# Reading a minibinder interface, mutation by mutation

The target is tRNA (pseudouridine(54)-N(1))-methyltransferase from Methanococcoides burtonii.

Target sequence: MRNFVIIAHKALTTGDFSLNDLPGSAGRMDILCRCINSCLFLSHDLRRDVQVHLLLLGEPEPGKIIRFDSEHVRYLNPDERSAGSLIKKALQKTAGEYEVRSTPGVFIRSGNLGTLLNEFKDAGRRLIYLHEDGEDIRELSDLTNNAVFILGDHMGVTEEEEQLIKEHEAKTISLGPIPLHADHCIILINNEIDRNLSGKSQ

Starting binder: SRRKAEREARDREDAKQNARDMLAMLALADVIVERTMRALGSTDDALSQRLFDQLIMGVLDEAAVELNARNAAVAEEVAEERRQ

Backbone model:
Amino acid sequence: MRNFVIIAHKALTTGDFSLNDLPGSAGRMDILCRCINSCLFLSHDLRRDVQVHLLLLGEPEPGKIIRFDSEHVRYLNPDERSAGSLIKKALQKTAGEYEVRSTPGVFIRSGNLGTLLNEFKDAGRRLIYLHEDGEDIRELSDLTNNAVFILGDHMGVTEEEEQLIKEHEAKTISLGPIPLHADHCIILINNEIDRNLSGKSQ
Amino acid sequence: SRRKAEREARDREDAKQNARDMLAMLALADVIVERTMRALGSTDDALSQRLFDQLIMGVLDEAAVELNARNAAVAEEVAEERRQ
């Protein structure tokens, strides 16, 4: 099971935004929708082995976690408004620390980065975060579906977030010499995992 | 088992159809909102956006009702198989 954590510093924690203005009305929710698409879509199908964890840190209640389970998700298509609609619907749910199902394969709860990092660590998953000084992803001979990839939004990660990630012993990797948008990073990550699983990596 | 594999294949095909249906509903909502705003003689973007969003939220609500009924039927099918 591939796990992606997307930290969204400005994304609203209420469903009170416009599906036809995701960048302007929702704190750059368009970035999250593109990341969901890069995590999940193949040419003619969805991946069925991916979990996407959106950490929404915008107003009014910073600290919502929306989980997309690719095996069970319904109504998702490449139009960004489909992912946006599923997020909007989920944010209309009332949820505490325990997950509540919104639409199929979409879950919401309250939590923060520490919540996710602790749970993955306790589950024995390998935490990985992207940094220019990291080991090149192509040199990781043991890259498998056990990895959890932590990505920031257009603002990257904060110093506090980076410190917390380091405290959880995350491995640092690099995708290449040129900075890329988060959704393009996800495509490269998925490609390296696909190559490793097929035996074509190296 | 073969029955489990058949249900999984059916579920994947249903998921693809649901994705196509949602894409069609997004396009239909665009047309409905455009035609409604034209009929009202209005260029109020906030109203247009609210109408679109309400249509899509309503579609998801109705789809959830139908899917929950199908999931209950599958759960009963699996439970009946275990009793045999």

Every structure and outcome here is computed, and none has been measured in an experiment.

## Both binder helices, from target Arg74 to Leu19

Round 1. The binder's Asp14 grazes target Arg74 and its Ala15 rests against it, while its Asp53 bonds to target Lys88 and the Leu19 backbone. Do Asp14 to Val, Ala15 to Ile and Asp53 to Asn make a worse binder?

Prediction: Yes, far worse. No reliable bound pose emerges, and no single mutation can be blamed. The starting design remains the current lead until a variant beats it.

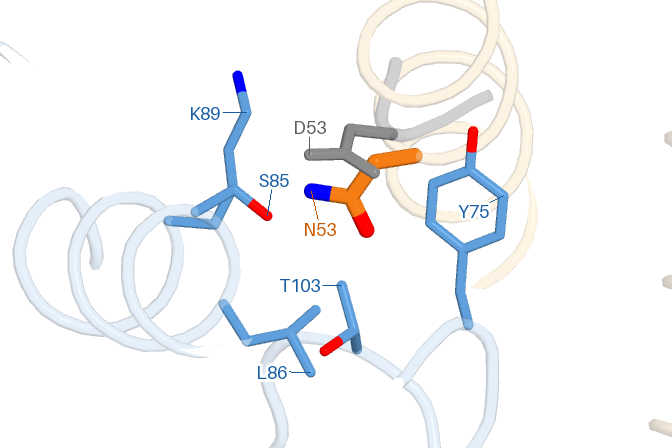
Asp53 to Asn, with the old binder overlaid on the new pose, the old side chain gray, the new orange, and target Tyr75, Ser85, Leu86 and Lys89 blue. Only one of the repeated predictions is pictured each time, with dashes for its possible hydrogen bonds; the text follows the consensus of the predictions, so the two can differ.

Round 2. Binder Asn18 hydrogen-bonds to target Arg74, and binder Met57 lies against target Ser85, Lys88 and Lys89. Do Asn18 to Gln, Asp53 to Ser and Met57 to Ala improve binding?

Prediction: No, it falls sharply. The pose is uncertain, perhaps because two contacts with target Lys88 are stripped away together.

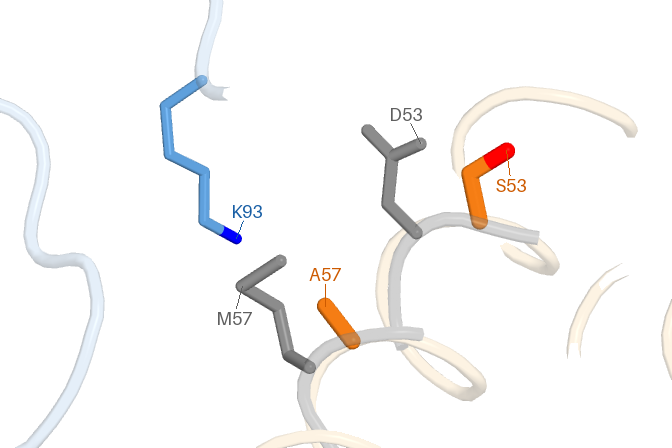
Met57 to Ala and Asp53 to Ser near target Lys93, with the old binder overlaid on the new pose.

Round 3. Binder Asp11 forms a salt bridge with target Arg74, and binder Gln49 hydrogen-bonds to target Ser18. Which way do Asp11 to Tyr, Asp14 to Glu and Gln49 to Leu shift affinity?

Prediction: Steeply downward. No convincing complex forms, possibly for lack of those polar links.

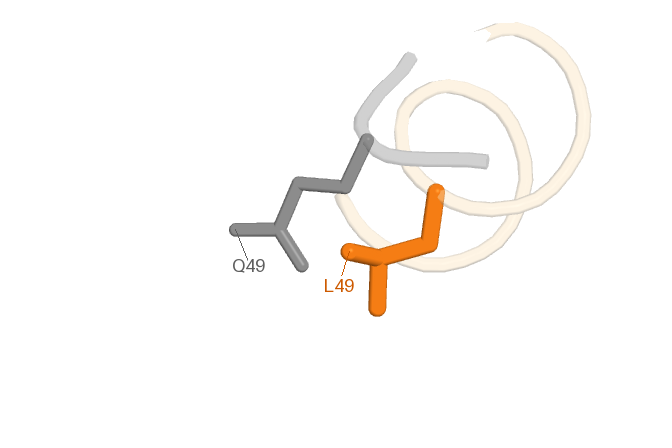
Gln49 to Leu, old binder superimposed, with no target residue near enough to draw.

Round 4. Binder Ala15 and Asn18 meet target Arg74, and binder Ile56 touches target Leu19. Do Ala15 to Asp, Asn18 to Tyr and Ile56 to Leu weaken or strengthen the association?

Prediction: They weaken it greatly, leaving no dependable contacts to explain why.

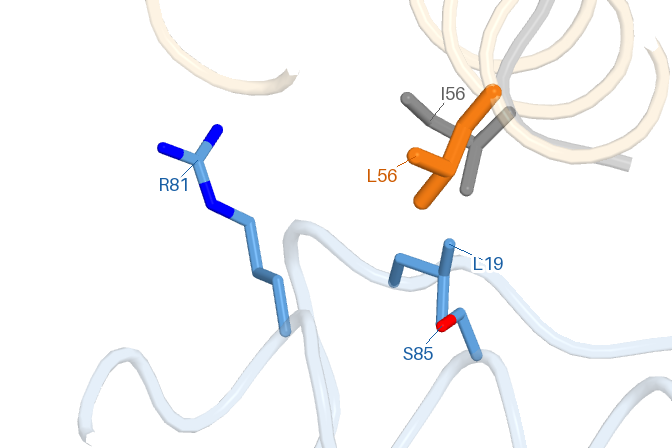
Ile56 to Leu beside target Leu19, Arg81 and Ser85.

Round 5. Is Asp11 to Tyr alone, replacing a charged partner of target Arg74, harmful or helpful?

Prediction: Very harmful. The binder cannot be placed reliably. Arg74 probably needs a negative charge here, though the ring's bulk could also matter.

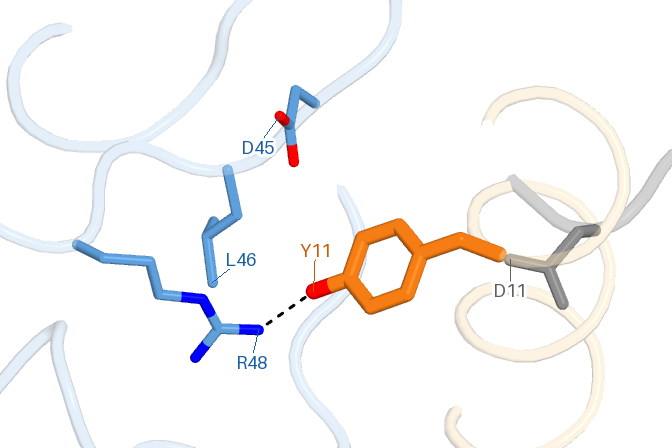
Asp11 to Tyr near target Asp45, Leu46 and Arg48, with the old binder superimposed.

Round 6. Binder Gln49, Phe52 and Ile56 cover the target loop from Ser18 to Asn20. Would a colleague be right to expect poorer binding from Gln49 to Asn, Phe52 to Met and Ile56 to Phe?

Prediction: Yes, much poorer. With no trustworthy pose, one guess is that this loop is sensitive to side-chain shape.

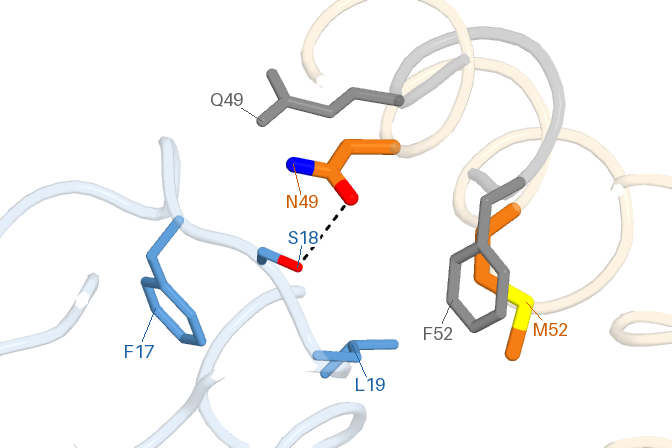
Gln49 to Asn and Phe52 to Met by target Phe17, Ser18 and Leu19, with the old binder overlaid.

## The target loop from Arg74 to Asn77

Round 7. Binder Leu23 leans on target Asn77. Is binding worse after Leu23 to Gln?

Prediction: No, about the same. Gln23 only brushes Asn77, and binder Ala19 loses its backbone hydrogen bond there. New contacts, including a salt bridge from binder Arg12 to target Asp45, may compensate.

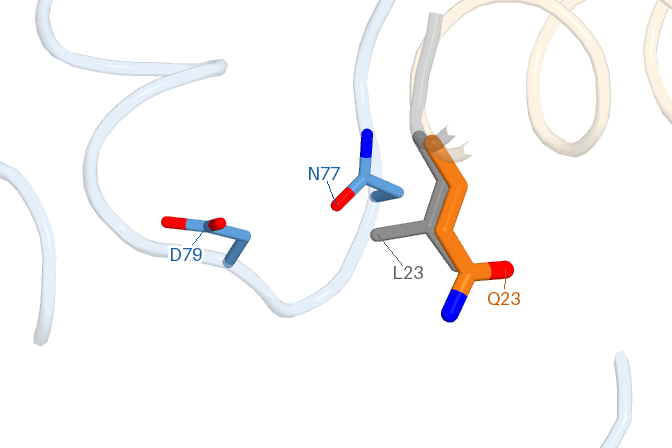
Leu23 to Gln beside target Asn77 and Asp79.

Round 8. Binder Asn18, Ala19 and Met57 contact target Arg74, Asn77 and the helix around Lys88, respectively. Do Asn18 to Val, Ala19 to Ile and Met57 to Leu improve binding?

Prediction: No, it is far worse, with no clear pose. A lost hydrogen bond or crowding at the loop could contribute.

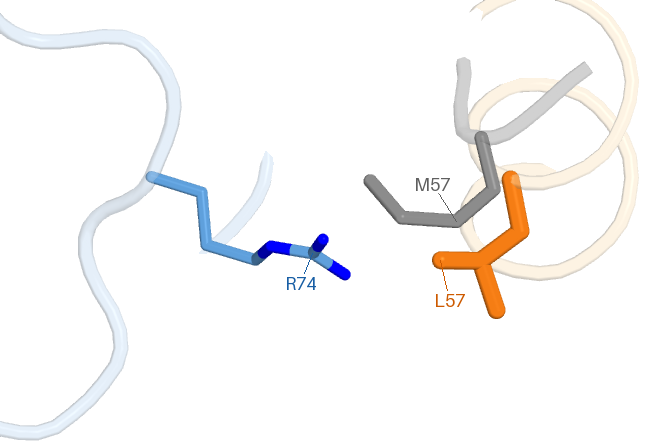
Met57 to Leu near target Arg74, with the old binder superimposed.

Round 9. Binder Ala15 and Ala19 face this loop, while binder Leu60 nestles among target Tyr75, Ser85, Leu86 and Lys89. Where do Ala15 to Trp, Ala19 to Val and Leu60 to Ser send affinity?

Prediction: Far downward. The placement is unreliable, and both added bulk and lost hydrophobic contact are plausible causes.

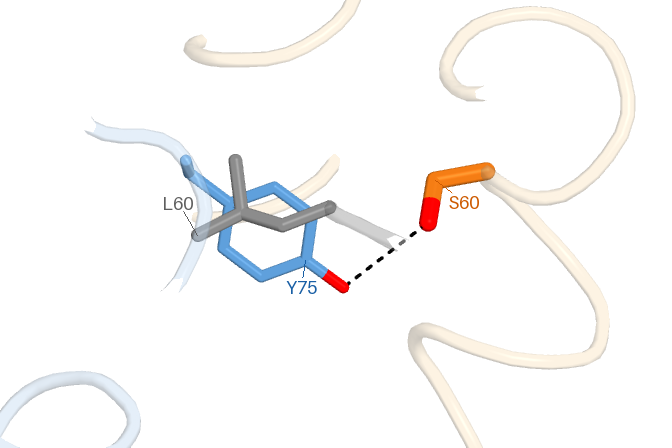
Leu60 to Ser near target Tyr75, with the old binder overlaid.

Round 10. Binder Asn18 hydrogen-bonds to target Arg74 and touches Tyr75. Does Asn18 to Tyr alone weaken or strengthen the association?

Prediction: It weakens it. The ring still touches both residues, but the hydrogen bond disappears, suggesting that packing cannot replace it.

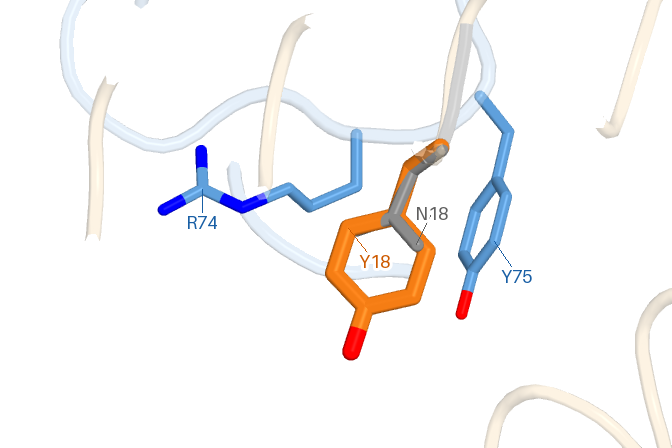
Asn18 to Tyr against target Arg74 and Tyr75.

Round 11. Binder Leu67 sits against target Arg74 and Pro104. Is Leu67 to Asp harmful or helpful?

Prediction: Helpful, and this variant becomes the current lead. Asp67 stays against Pro104 and hydrogen-bonds to target Tyr75, which loses its bond to the binder's Ala63 backbone. A carboxylate may be the better partner for the tyrosine hydroxyl.

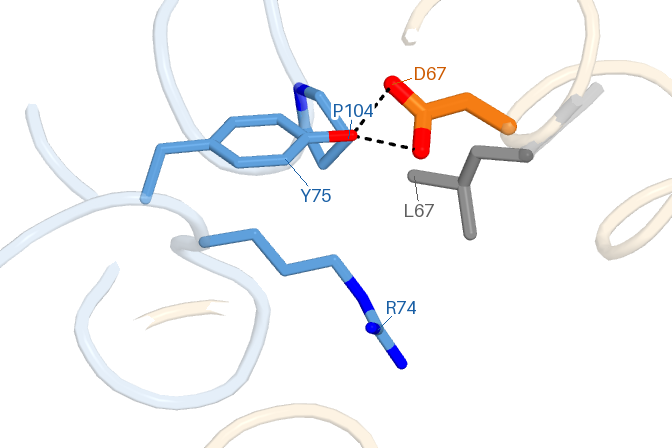
Leu67 to Asp among target Arg74, Tyr75 and Pro104.

Round 12. In the current lead, binder Asp14 forms a salt bridge with target Arg74. Is it true that Asp14 to Val binds more poorly?

Prediction: No, binding is comparable, and the lead stands. Val14 makes no lasting target contact. The bridge may be dispensable because binder Asp11 already pairs with Arg74.

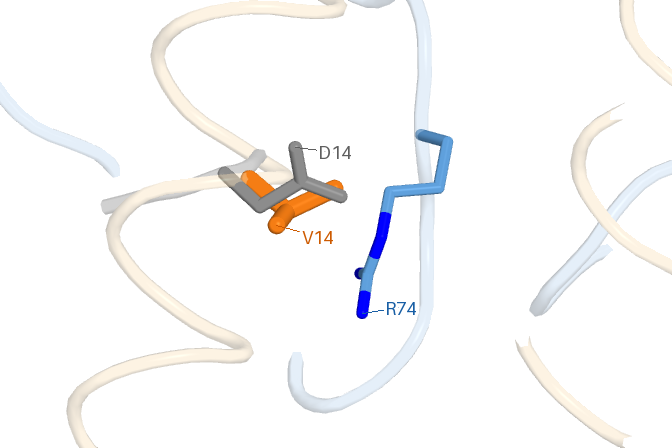
Asp14 to Val near target Arg74.

Round 13. Binder Asp11 and Asp14 pair with target Arg74, while binder Asn71 just reaches target Arg101. Do Asp11 to Glu, Asp14 to Val and Asn71 to Glu make a worse binder?

Prediction: No, a slightly better one, and all three carry forward. Glu11 keeps the Arg74 bridge, Val14 skims that arginine, and binder Glu71 gains a bridge to Arg101. That new pairing could explain the gain, but it is not tested alone.

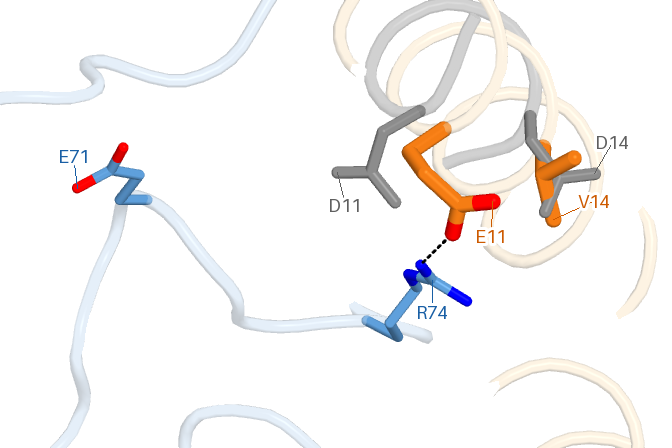
Asp11 to Glu and Asp14 to Val, with the target's own Glu71 and Arg74.

## Along the target helix from Arg81 to Lys89

Round 14. Binder Leu60 fills the space between target Tyr75 and this helix. Does Leu60 to Trp improve binding?

Prediction: No, it worsens it. Trp60 keeps the same neighbors, reaches target Thr103 and hydrogen-bonds to target Ser85, but binder Arg12, Ala15 and Asp53 lose packing. The large ring probably shifts how the binder sits.

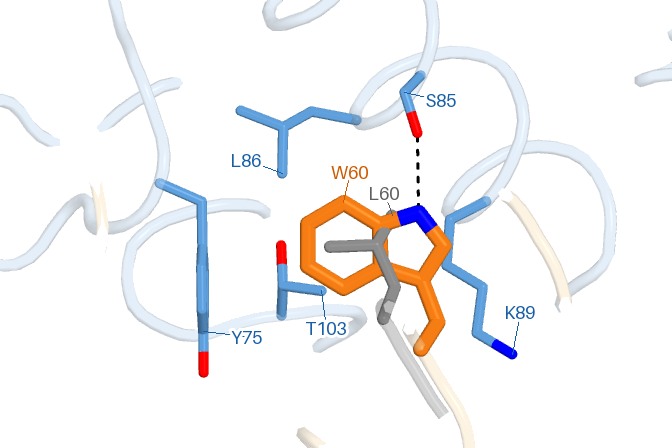
Leu60 to Trp among target Tyr75, Ser85, Leu86, Lys89 and Thr103.

Round 15. In the same pocket, which way does Leu60 to Gln move affinity?

Prediction: Sharply downward, with no credible pose. Glutamine is close to leucine in size, so its polarity is the likely problem.

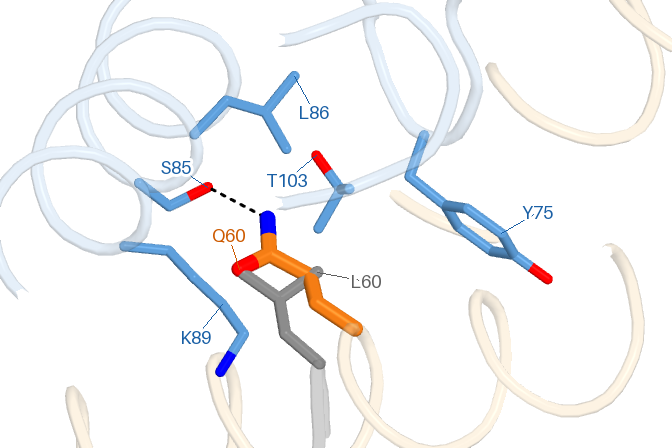
Leu60 to Gln with target Tyr75, Ser85, Leu86, Lys89 and Thr103.

Round 16. Binder Arg12 lies against the like-charged target Arg48, binder Leu26 against target Asp79 and Ser82, and binder Phe52 against target Leu19, Asn20 and Arg81. Do Arg12 to Tyr, Leu26 to His and Phe52 to Ile weaken or strengthen the association?

Prediction: They weaken it. Tyr12 and His26 hydrogen-bond to target Asp45 and Arg81, respectively, but Ile52 hardly reaches the target and binder Glu11 loses its salt bridge. Those losses seem to outweigh the new bonds.

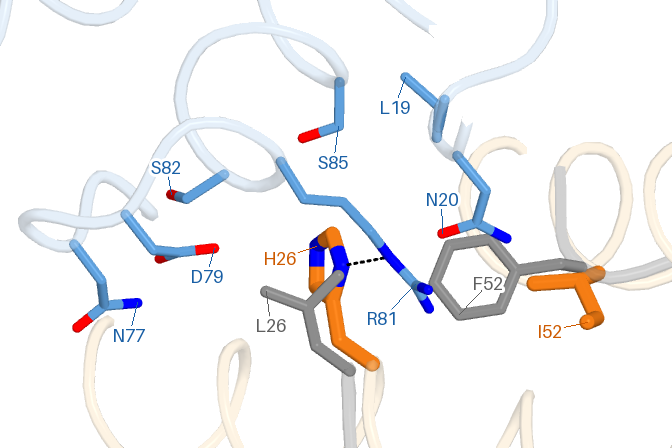
Leu26 to His and Phe52 to Ile near target Leu19, Asn20, Asp79, Arg81 and Ser82.

Round 17. Binder Ala19 and Leu23 sit by target Asn77, and binder Asp53 links target Leu19 and Lys88. Are Ala19 to Phe, Leu23 to Ser and Asp53 to Met harmful or helpful?

Prediction: Very harmful, and the pose is unresolved. Every variant replacing Asp53 fares this badly, though always alongside other mutations.

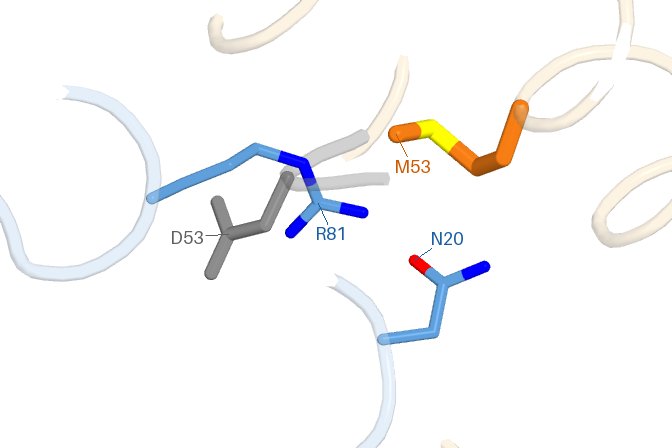
Asp53 to Met near target Asn20 and Arg81, with the old binder superimposed.

## Around target Tyr75

Round 18. Binder Ala63 rests on target Tyr75. Is a colleague right to suspect that Ala63 to Gln binds more poorly?

Prediction: No, binding is comparable, so the lead keeps alanine. Gln63 also rests on Tyr75, suggesting room for a longer side chain but little reward.

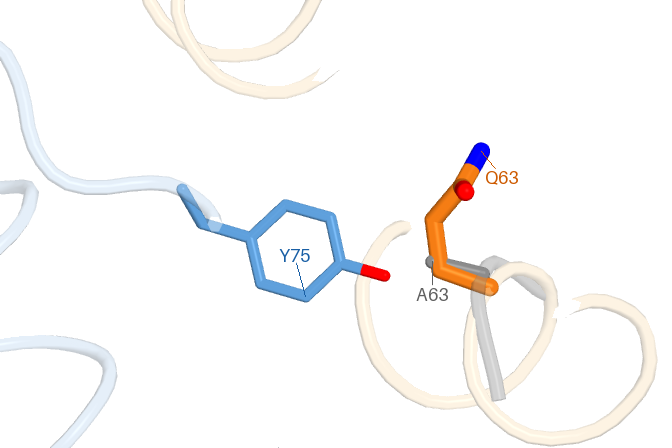
Ala63 to Gln beside target Tyr75.

Round 19. Binder Asn18 touches target Arg74 and Tyr75, hydrogen-bonding to the arginine. Is binding worse after Asn18 to Gln alone?

Prediction: No, slightly better, making this the current lead. Gln18 retains the hydrogen bond and the Tyr75 contact, so an amide seems to suit the site. The contacts do not explain the small gain.

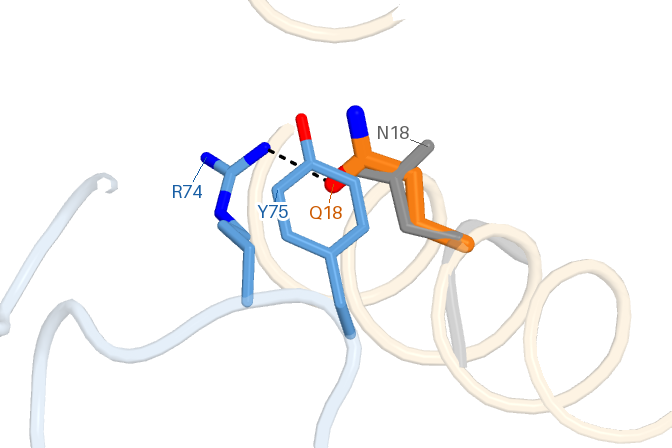
Asn18 to Gln against target Arg74 and Tyr75.

## What this target wants

The best design overall carries Asp11 to Glu, Asp14 to Val, Asn18 to Gln, Leu67 to Asp and Asn71 to Glu. It is predicted to bind far better than the start, with a confidently modelled interface.

Final binder: SRRKAEREAREREVAKQQARDMLAMLALADVIVERTMRALGSTDDALSQRLFDQLIMGVLDEAAVEDNAREAAVAEEVAEERRQ

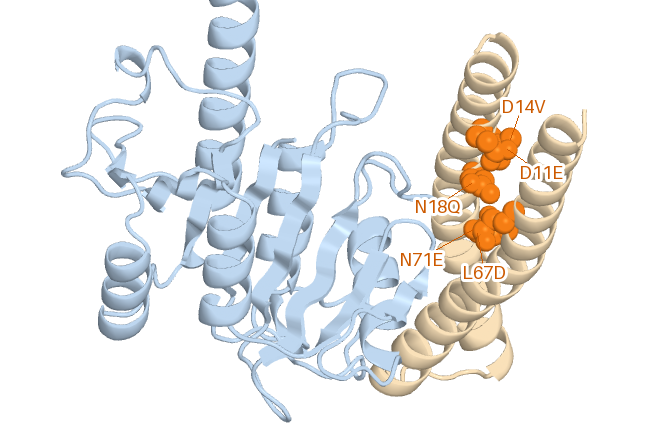
The final complex, with the target pale blue, the binder pale orange and side chains that differ from the start as orange spheres.

The predictions favor polar partners for target Arg74 and Tyr75: an acid at binder position 11, an amide at 18 and aspartate at 67. At binder position 60 they favor leucine, a medium-sized hydrophobic side chain that fits between target Tyr75 and the neighboring helix.

Less directly, since these positions change only in combination, they favor binder Phe52 and Asp53 against target Leu19, with the aspartate also pairing with target Lys88, and binder Glu71 opposite target Arg101. Binder positions 14, 23 and 63 tolerate the single mutations tried.

The predictions argue against tyrosine at binder position 11 or 18, and against polar or oversized side chains at 60, even when the extra bulk adds local contacts.